# Mutating an antibody Fv against ATP synthase F1 subunit epsilon

The target is ATP synthase F1 subunit epsilon from Bacteroidales.

Target sequence: MKKSELQLNIISAEKKLFSGAVASVVIPGISGRFGVYPDHAPLISPLTEGDITYLENGTEKSLEVHGGIAEVNNGVVTICVI

Starting heavy and light chains, each numbered sequentially: VH: QVQLQESGPGLVKPSETLSLTCTVSGFSYDFPIVHWVRQAPGKGLEWLGVIFNERYAFYNTPFTSRLTISVDTSKNQFSLKLSSVTAADTAVYYCARTGYELEMHWGQGTLVTVSS VL: EIVLTQSPDFQSVTPKEKVTITCRASQSVRNSHHWYQQKPDQSPKLLIKHASKLASGIPSRFSGSGSGTDFTLTINSLEAEDAATYYCQQSKNIIYTFGQGTKLEIK

A model of the two together, with the target as the first chain:
Amino acid sequence: MKKSELQLNIISAEKKLFSGAVASVVIPGISGRFGVYPDHAPLISPLTEGDITYLENGTEKSLEVHGGIAEVNNGVVTICVI
Amino acid sequence: QVQLQESGPGLVKPSETLSLTCTVSGFSYDFPIVHWVRQAPGKGLEWLGVIFNERYAFYNTPFTSRLTISVDTSKNQFSLKLSSVTAADTAVYYCARTGYELEMHWGQGTLVTVSS
Amino acid sequence: EIVLTQSPDFQSVTPKEKVTITCRASQSVRNSHHWYQQKPDQSPKLLIKHASKLASGIPSRFSGSGSGTDFTLTINSLEAEDAATYYCQQSKNIIYTFGQGTKLEIK
């Protein structure tokens, strides 16, 4: 993964909802919304309800979620959502 | 379609560990999200915990020291272990699967009685 | 912990009446609030999701309203089969909670 992008995977129990390279993602963590950028330290965070917002090719996109868990590791962000 | 079935002993002695399994079938996706909920006789529903991505379990606060939720992926079975049980742990135990936008599928429940 | 308090705990109701059940959350859950019906010896059944959205297969006489801390389940012409215990539930955070339940009996 190039340091200018993240690999973002948003998945549910039924299907993948998004998979692709993004410049950043903002995640509704249980302690507040937080942003993930390239070179972010590893973390695991439960989610509250809210919007995942991500920047793909200069365009901001969003997905409403009702909870889940996010894992950040080595430029890969995986979010399992409800 | 999706079916959940709880199984385990009907009777557990105080101070021992309560162990239950939940078998999930009819499920066509790889990322099950499974909750455990219990209901003491004549009482309300009590949420116990959830496991995500077969790896990340989260527990209701009163249970963090006694409860383990896990999965055996080779058998598509979810497990609940509750240690140091007392009569207060007597309840019907349910497993439930959720999907995107809260599509809940509940098991039928299994009664566990804690008694000498 | 987010505590959900339902009112009333019990209600005896006449068929065809409009019934309302309330649920108050100890802190805002926005619209991450749901209603379940449970009949004796059965698993809970989802009625209303996300405060106001009717779950699949649920009769239109059921409706939900509210946001934040105050939520209402309404049954607009009670039928005999609606005798059950009703629970509210929040899913705002990873730790879910249920209300204490409201038992409806038909008279």

Every structure and effect described here is a computed prediction, not a measurement.

## Design 1

The heavy chain takes three mutations: D to V at position 30, F to L at position 31 and F to L at position 58. Together they are predicted to boost binding greatly.

In CDR-H1, heavy D30 has no stable contact, whereas the valine lies against target E14 and K15 and forms a backbone hydrogen bond with target A13. Heavy F31 meets only target I11, while the leucine also reaches target S12, A13 and C80 and adds its own backbone bond to A13. In CDR-H2, heavy L58 keeps the phenylalanine's contacts with target P46 and I69.

The antibody shifts, bringing heavy Y56 against target T78 and C80 and heavy L102 against target H66, at the cost of a few other contacts. The new backbone pairing plausibly drives the gain, although the mutations are not separated here. This becomes the working design.

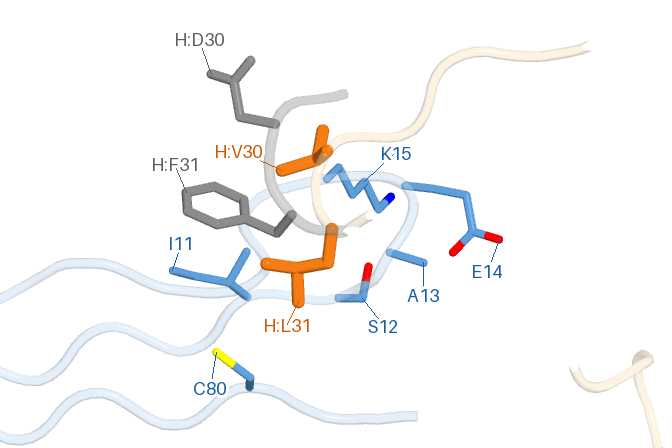
Heavy F to L at position 31 and D to V at position 30, with old side chains gray, new ones orange, and target I11 through K15 and C80 blue. The close-ups each come from a single predicted structure, whose polar contacts are dashed; the text counts only contacts that most of the models share.

## Design 2

A single heavy mutation, F to M at position 52, is expected to hurt badly.

Heavy F52, in CDR-H2, covers target G68, I69 and C80, a largely nonpolar patch of strand. With methionine, the complex cannot be modelled reliably. Methionine is also hydrophobic, so the loss suggests that the patch favors a broad, rigid ring over a flexible chain. The phenylalanine stays.

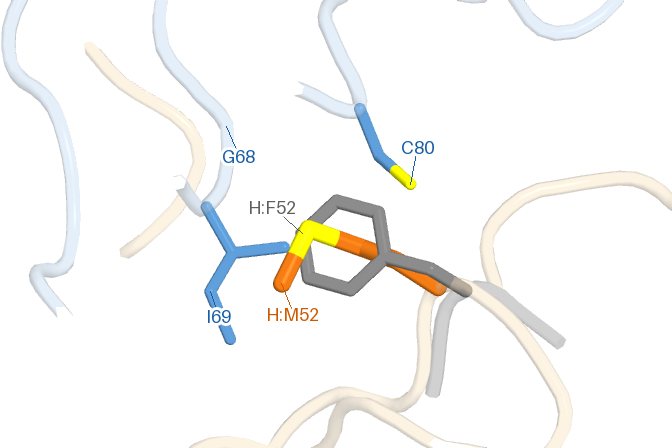
Heavy F to M at position 52, overlaid on the working design's pose beside target G68, I69 and C80.

## Design 3

Heavy L to V at position 58 is paired with light K to L at position 92, and the pair is predicted to diminish binding.

The shorter heavy V58 no longer reaches target P46 and I69. In CDR-L3, light K92 makes backbone-mediated hydrogen bonds with target T48 and E49, while the leucine merely grazes T48. The antibody also moves, and heavy Y29 takes over the bond to target A13 from heavy V30. Either local loss could be responsible, and neither mutation is kept.

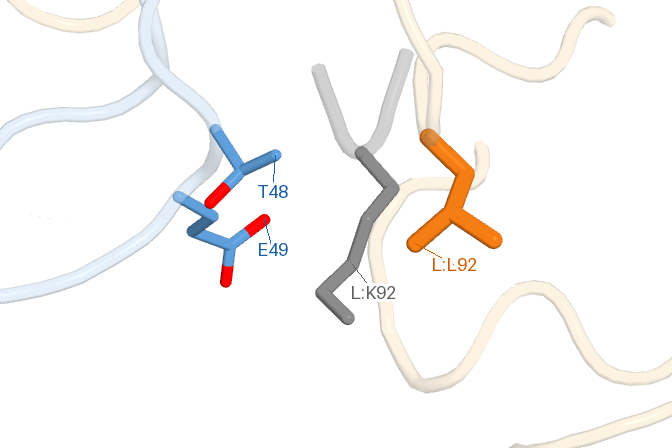
Light K to L at position 92, with target T48 and E49.

## Design 4

The heavy chain changes from Y to F at position 29 and from L back to F at position 58. Binding is predicted to diminish sharply.

In the working design, heavy Y29 rests on target A13, and heavy L58 on target P46 and I69. The variant yields no trustworthy arrangement to compare. The lost hydroxyl may matter, or the ring at heavy position 58 may no longer fit the shifted interface. The working design is unchanged.

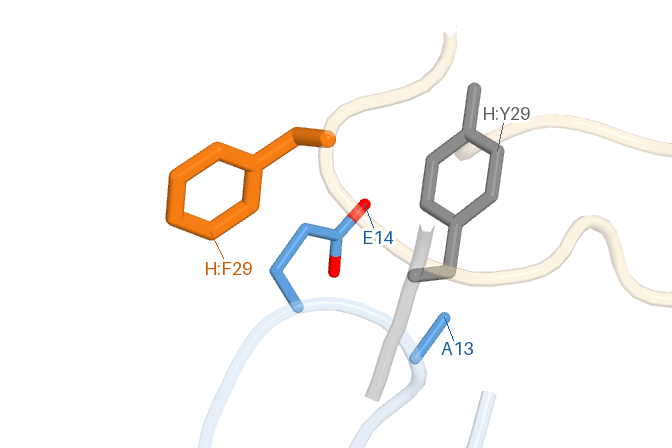
Heavy Y to F at position 29, overlaid on the working design's pose near target A13 and E14.

## Design 5

Heavy V to D at position 30 restores the starting residue, a step that is expected to hurt.

The aspartate gains a salt bridge to target K15 but gives up the backbone bond to target A13 and the contact with target E14. Its neighbors loosen too: heavy Y29 leaves target A13, and heavy L31 leaves target I11 and S12. This isolates the valine as useful, and suggests that a well-seated loop is worth more here than a charge pair. Heavy V30 is retained.

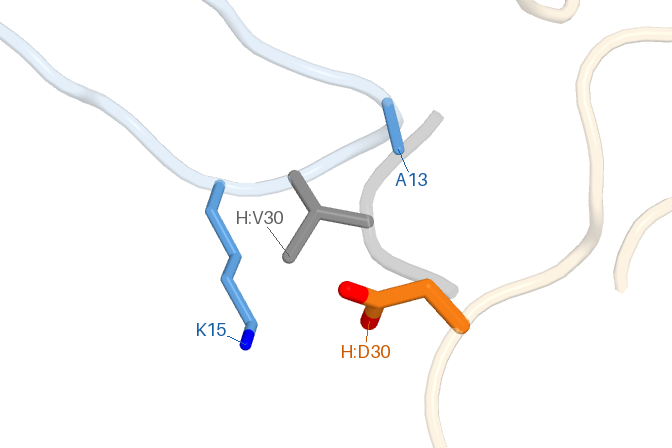
Heavy V to D at position 30, with the earlier binder overlaid on the new pose beside target A13 and K15.

## Design 6

Two light mutations, K to Q at position 92 and Y to L at position 96, are predicted to diminish binding severely.

Light K92 bonds with target T48 and E49, while light Y96 only brushes target I82. No dependable complex emerges for the variant. Glutamine removes a positive charge beside an acidic residue, and the tyrosine may support the shape of CDR-L3, but both explanations are tentative. Both mutations are dropped.

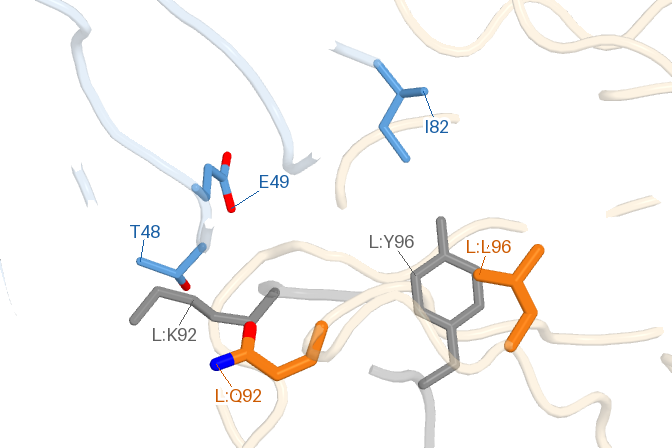
Light K to Q at position 92 and Y to L at position 96, with target T48, E49 and I82.

## Design 7

This design combines heavy L to Y at position 31, heavy N to I at position 53 and light S to L at position 91. The combination is expected to hurt a great deal.

Heavy L31 fits between target I11, S12, A13 and C80. Heavy N53 and light S91 just skim target C80 and H66, respectively. Each replacement is bulkier, so crowding is a reasonable guess, though the variant's placement is too uncertain to check it. The working design stands.

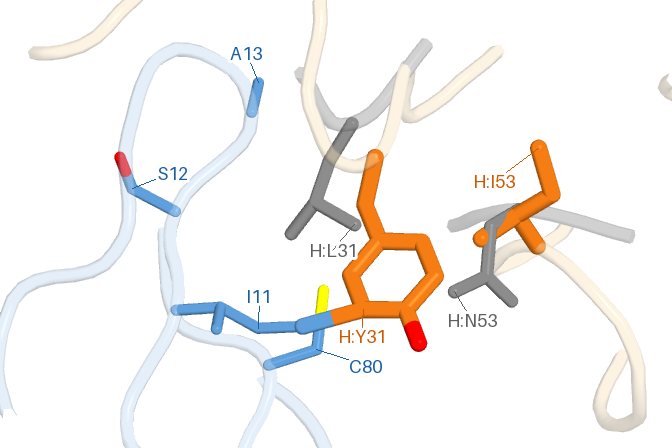
Heavy L to Y at position 31 and N to I at position 53, with target I11, S12, A13 and C80.

## Design 8

With light S to R at position 32 and light I to L at position 94, binding is predicted to diminish steeply.

Light S32, in CDR-L1, hydrogen-bonds to target E49. Light I94 sits against target P46, G68 and I82 and pairs its backbone with target L47. The new contacts cannot be assigned with confidence. Arginine complements glutamate in charge but may be too long for a serine's space, and leucine branches differently from isoleucine. Neither is carried forward.

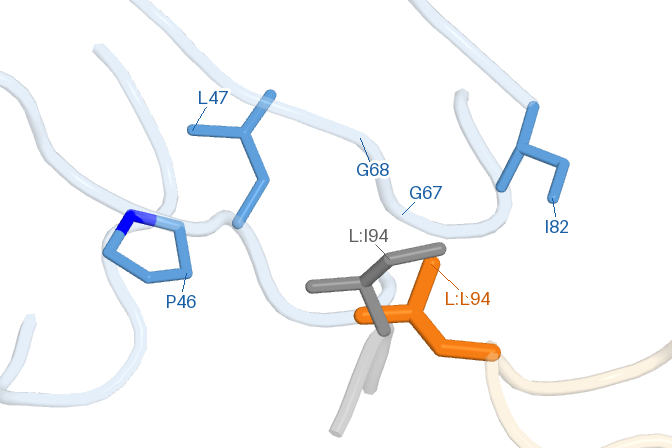
Light I to L at position 94, with target P46, L47, G67, G68 and I82.

## Design 9

On its own, light K to Y at position 92 is expected to help.

The tyrosine preserves the backbone bond and packing with target E49, and trades the hydrogen bond to target T48 for packing against it. A flat ring probably covers these two residues better than lysine does, and a positive charge appears unnecessary. Light Y92 joins the working design.

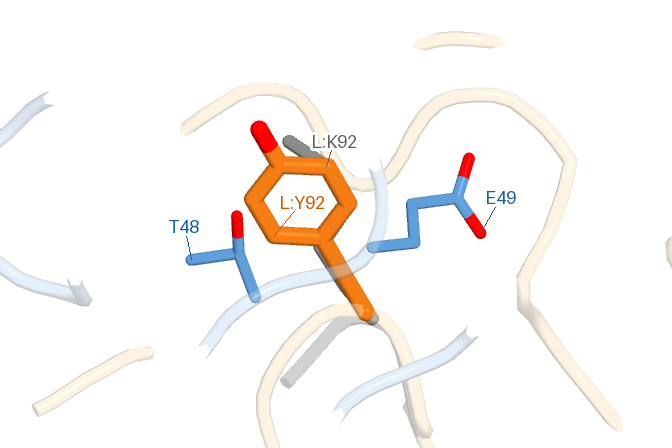
Light K to Y at position 92, with target T48 and E49.

## Design 10

Heavy G to T at position 99 comes with light I to F at position 95. The two are predicted to boost binding.

Heavy position 99, in CDR-H3, makes no lasting target contact as either residue. Light I95 makes none either, but the phenylalanine reaches target I30 and P46. Covering these nonpolar side chains is the likelier source of the gain, though threonine could act through loop shape. Both mutations are carried forward.

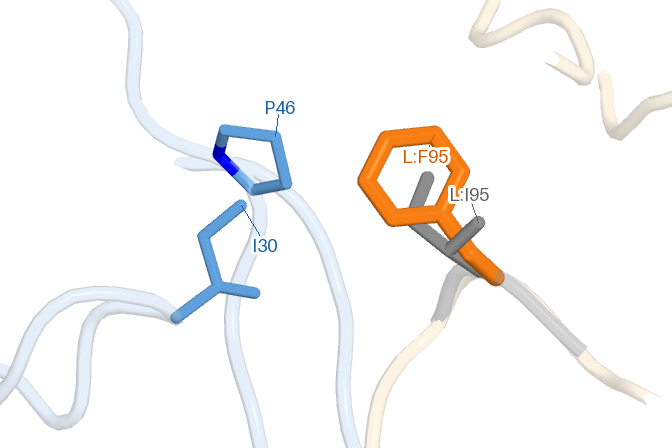
Light I to F at position 95, with target I30 and P46.

## Design 11

Heavy F to V at position 52 is predicted to diminish binding greatly.

The valine still meets target I69 and C80 but misses target G68. As the antibody repositions, heavy Y56 loses target T78 and C80, and heavy L102 loses target H66. New contacts with target I11 and I44 evidently do not compensate. Glycine leaves the strand backbone exposed, and a ring may cover that flat spot better than valine or methionine can. Heavy F52 remains.

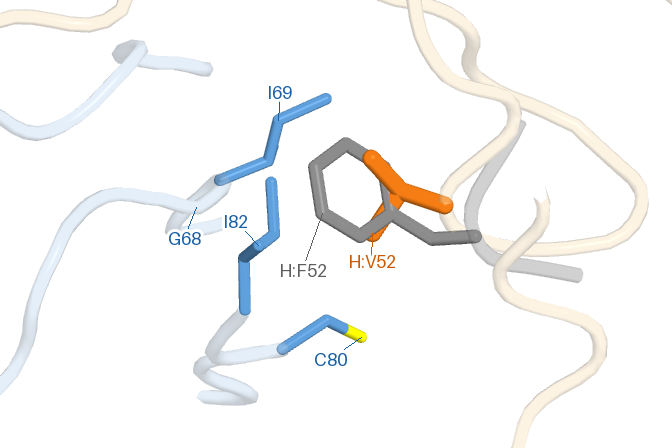
Heavy F to V at position 52, with target G68, I69, C80 and I82.

## Design 12

Two heavy mutations, R to K at position 55 and Y to E at position 100, are expected to hurt severely.

Heavy R55 forms a salt bridge with target E71 that lysine fails to keep, perhaps for lack of arginine's reach and forked tip. Heavy Y100 lies at the edge of target E14, whereas the glutamate ends up loosely beside target R33, F34 and G35, possibly repelled by E14. The antibody shifts, and heavy V30 loses its bond to target A13. Neither mutation is adopted.

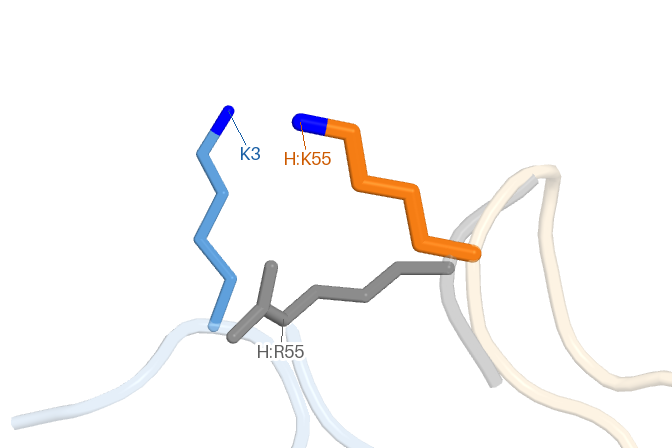
Heavy R to K at position 55, with the earlier binder overlaid on the new pose and target K3 drawn.

## Design 13

The light chain receives R to E at position 30, S to T at position 32 and N to Y at position 93. This set is predicted to diminish binding sharply.

Target E49 accepts a salt bridge from light R30 and a hydrogen bond from light S32, while light N93 leans on target T48. The variant has no reliable docked structure. Reversing the charge beside target E49 is an obvious suspect, but the two larger side chains could also interfere. All three mutations are discarded.

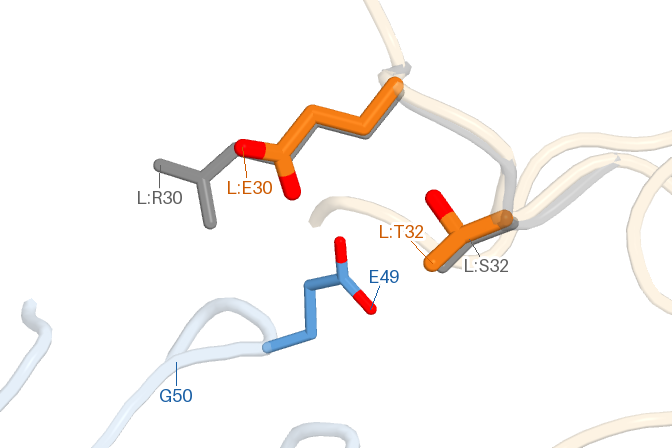
Light R to E at position 30 and S to T at position 32, overlaid on the working design's pose near target E49 and G50.

## Design 14

The light chain changes from Y to K at position 92, F to I at position 95 and Y to F at position 96. These mutations are expected to hurt greatly.

The first two remove the rings that cover target T48 and E49 and target I30 and P46. The third takes a hydroxyl from a residue at the fringe of target I82. How the variant sits is unresolved. Undoing earlier gains probably contributes, although both designs that alter light Y96 fare poorly. The working design keeps its residues.

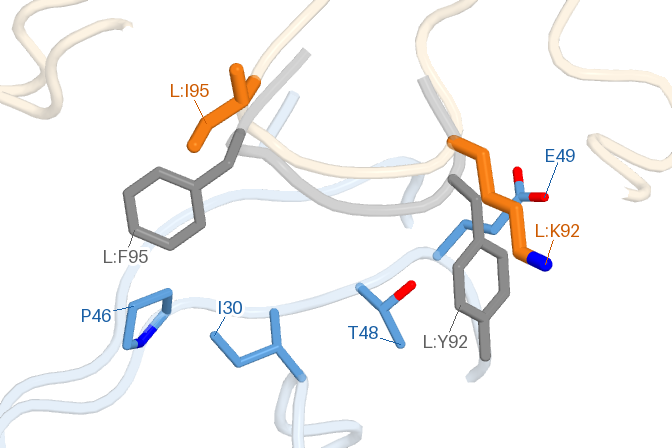
Light Y to K at position 92 and F to I at position 95, with target I30, P46, T48 and E49.

## Design 15

Heavy N to G at position 53, heavy Y to K at position 100 and light K to T at position 53 are together predicted to boost binding.

Heavy G53 gives up a faint contact with target C80. Heavy K100, like the tyrosine, only grazes target E14, and light position 53 has no stable contact either way. Elsewhere, heavy Y29 settles on target A13, while heavy L31 loses target S12 and light I94 loses target G68 and I82. Lysine may offer a loose attraction to target E14, but the contacts do not clearly explain the gain. All three mutations enter the working design.

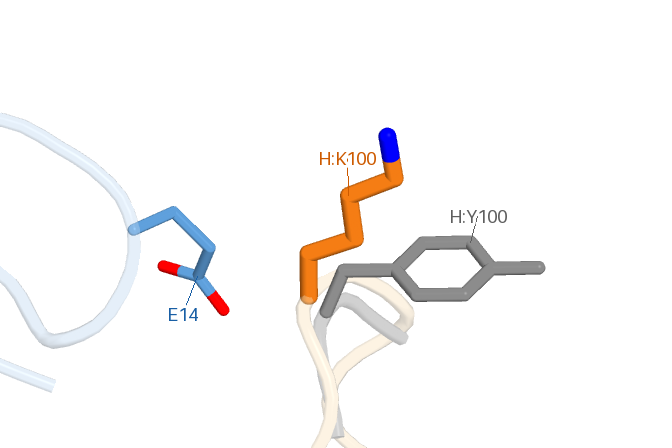
Heavy Y to K at position 100, with target E14.

## Design 16

Changing heavy L to D at position 31 and heavy F to L at position 52 is expected to hurt badly.

Heavy L31 contacts target I11 and C80, and heavy F52 spans target G68, I69, C80 and I82. The variant cannot be placed with any certainty. Aspartate would bring a charge into nonpolar surroundings, and leucine removes the ring, so either could account for the loss. Neither is kept.

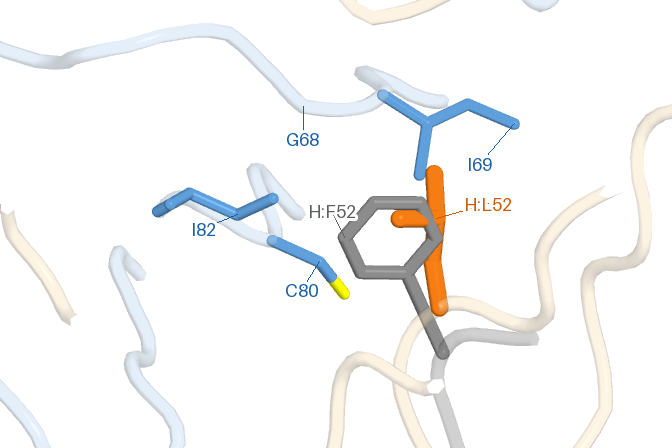
Heavy F to L at position 52, overlaid on the working design's pose beside target G68, I69, C80 and I82.

## What the predictions favor

Design 15 is the best overall, with predicted binding far better than that of the starting antibody.

Its sequence is: VH: QVQLQESGPGLVKPSETLSLTCTVSGFSYVLPIVHWVRQAPGKGLEWLGVIFGERYALYNTPFTSRLTISVDTSKNQFSLKLSSVTAADTAVYYCARTTKELEMHWGQGTLVTVSS VL: EIVLTQSPDFQSVTPKEKVTITCRASQSVRNSHHWYQQKPDQSPKLLIKHASTLASGIPSRFSGSGSGTDFTLTINSLEAEDAATYYCQQSYNIFYTFGQGTKLEIK

It carries the new residues V30, L31, G53, L58, T99 and K100 in the heavy chain, and T53, Y92 and F95 in the light chain.

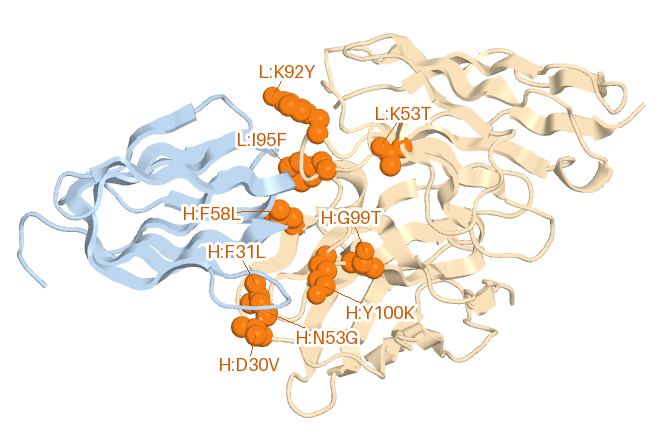
The final complex, with the target pale blue, the antibody pale orange and side chains that differ from the start as orange spheres.

Along the target loop around A13, the predictions favor backbone pairing supported by aliphatic side chains, as in heavy V30 and L31. On the target strands around G68, I69 and C80, they favor the aromatic ring of heavy F52, flanked by heavy Y56 and a hydrophobic residue with leucine's reach at heavy position 58. From target P46 to E49, they favor backbone bonds from light Y92 and I94, with a ring at light position 92 and probably at 95.

The target's acidic residues appear to suit well-placed hydrogen-bond donors: heavy R55 and Y56 for target E71, and light S32 for target E49. The clearest things to avoid are methionine or valine at heavy position 52 and aspartate at heavy position 30. Less certainly, because the mutations come in groups, the predictions also disfavor acidic side chains near target E14 or E49, charge or extra bulk at heavy position 31, and replacing light Y96.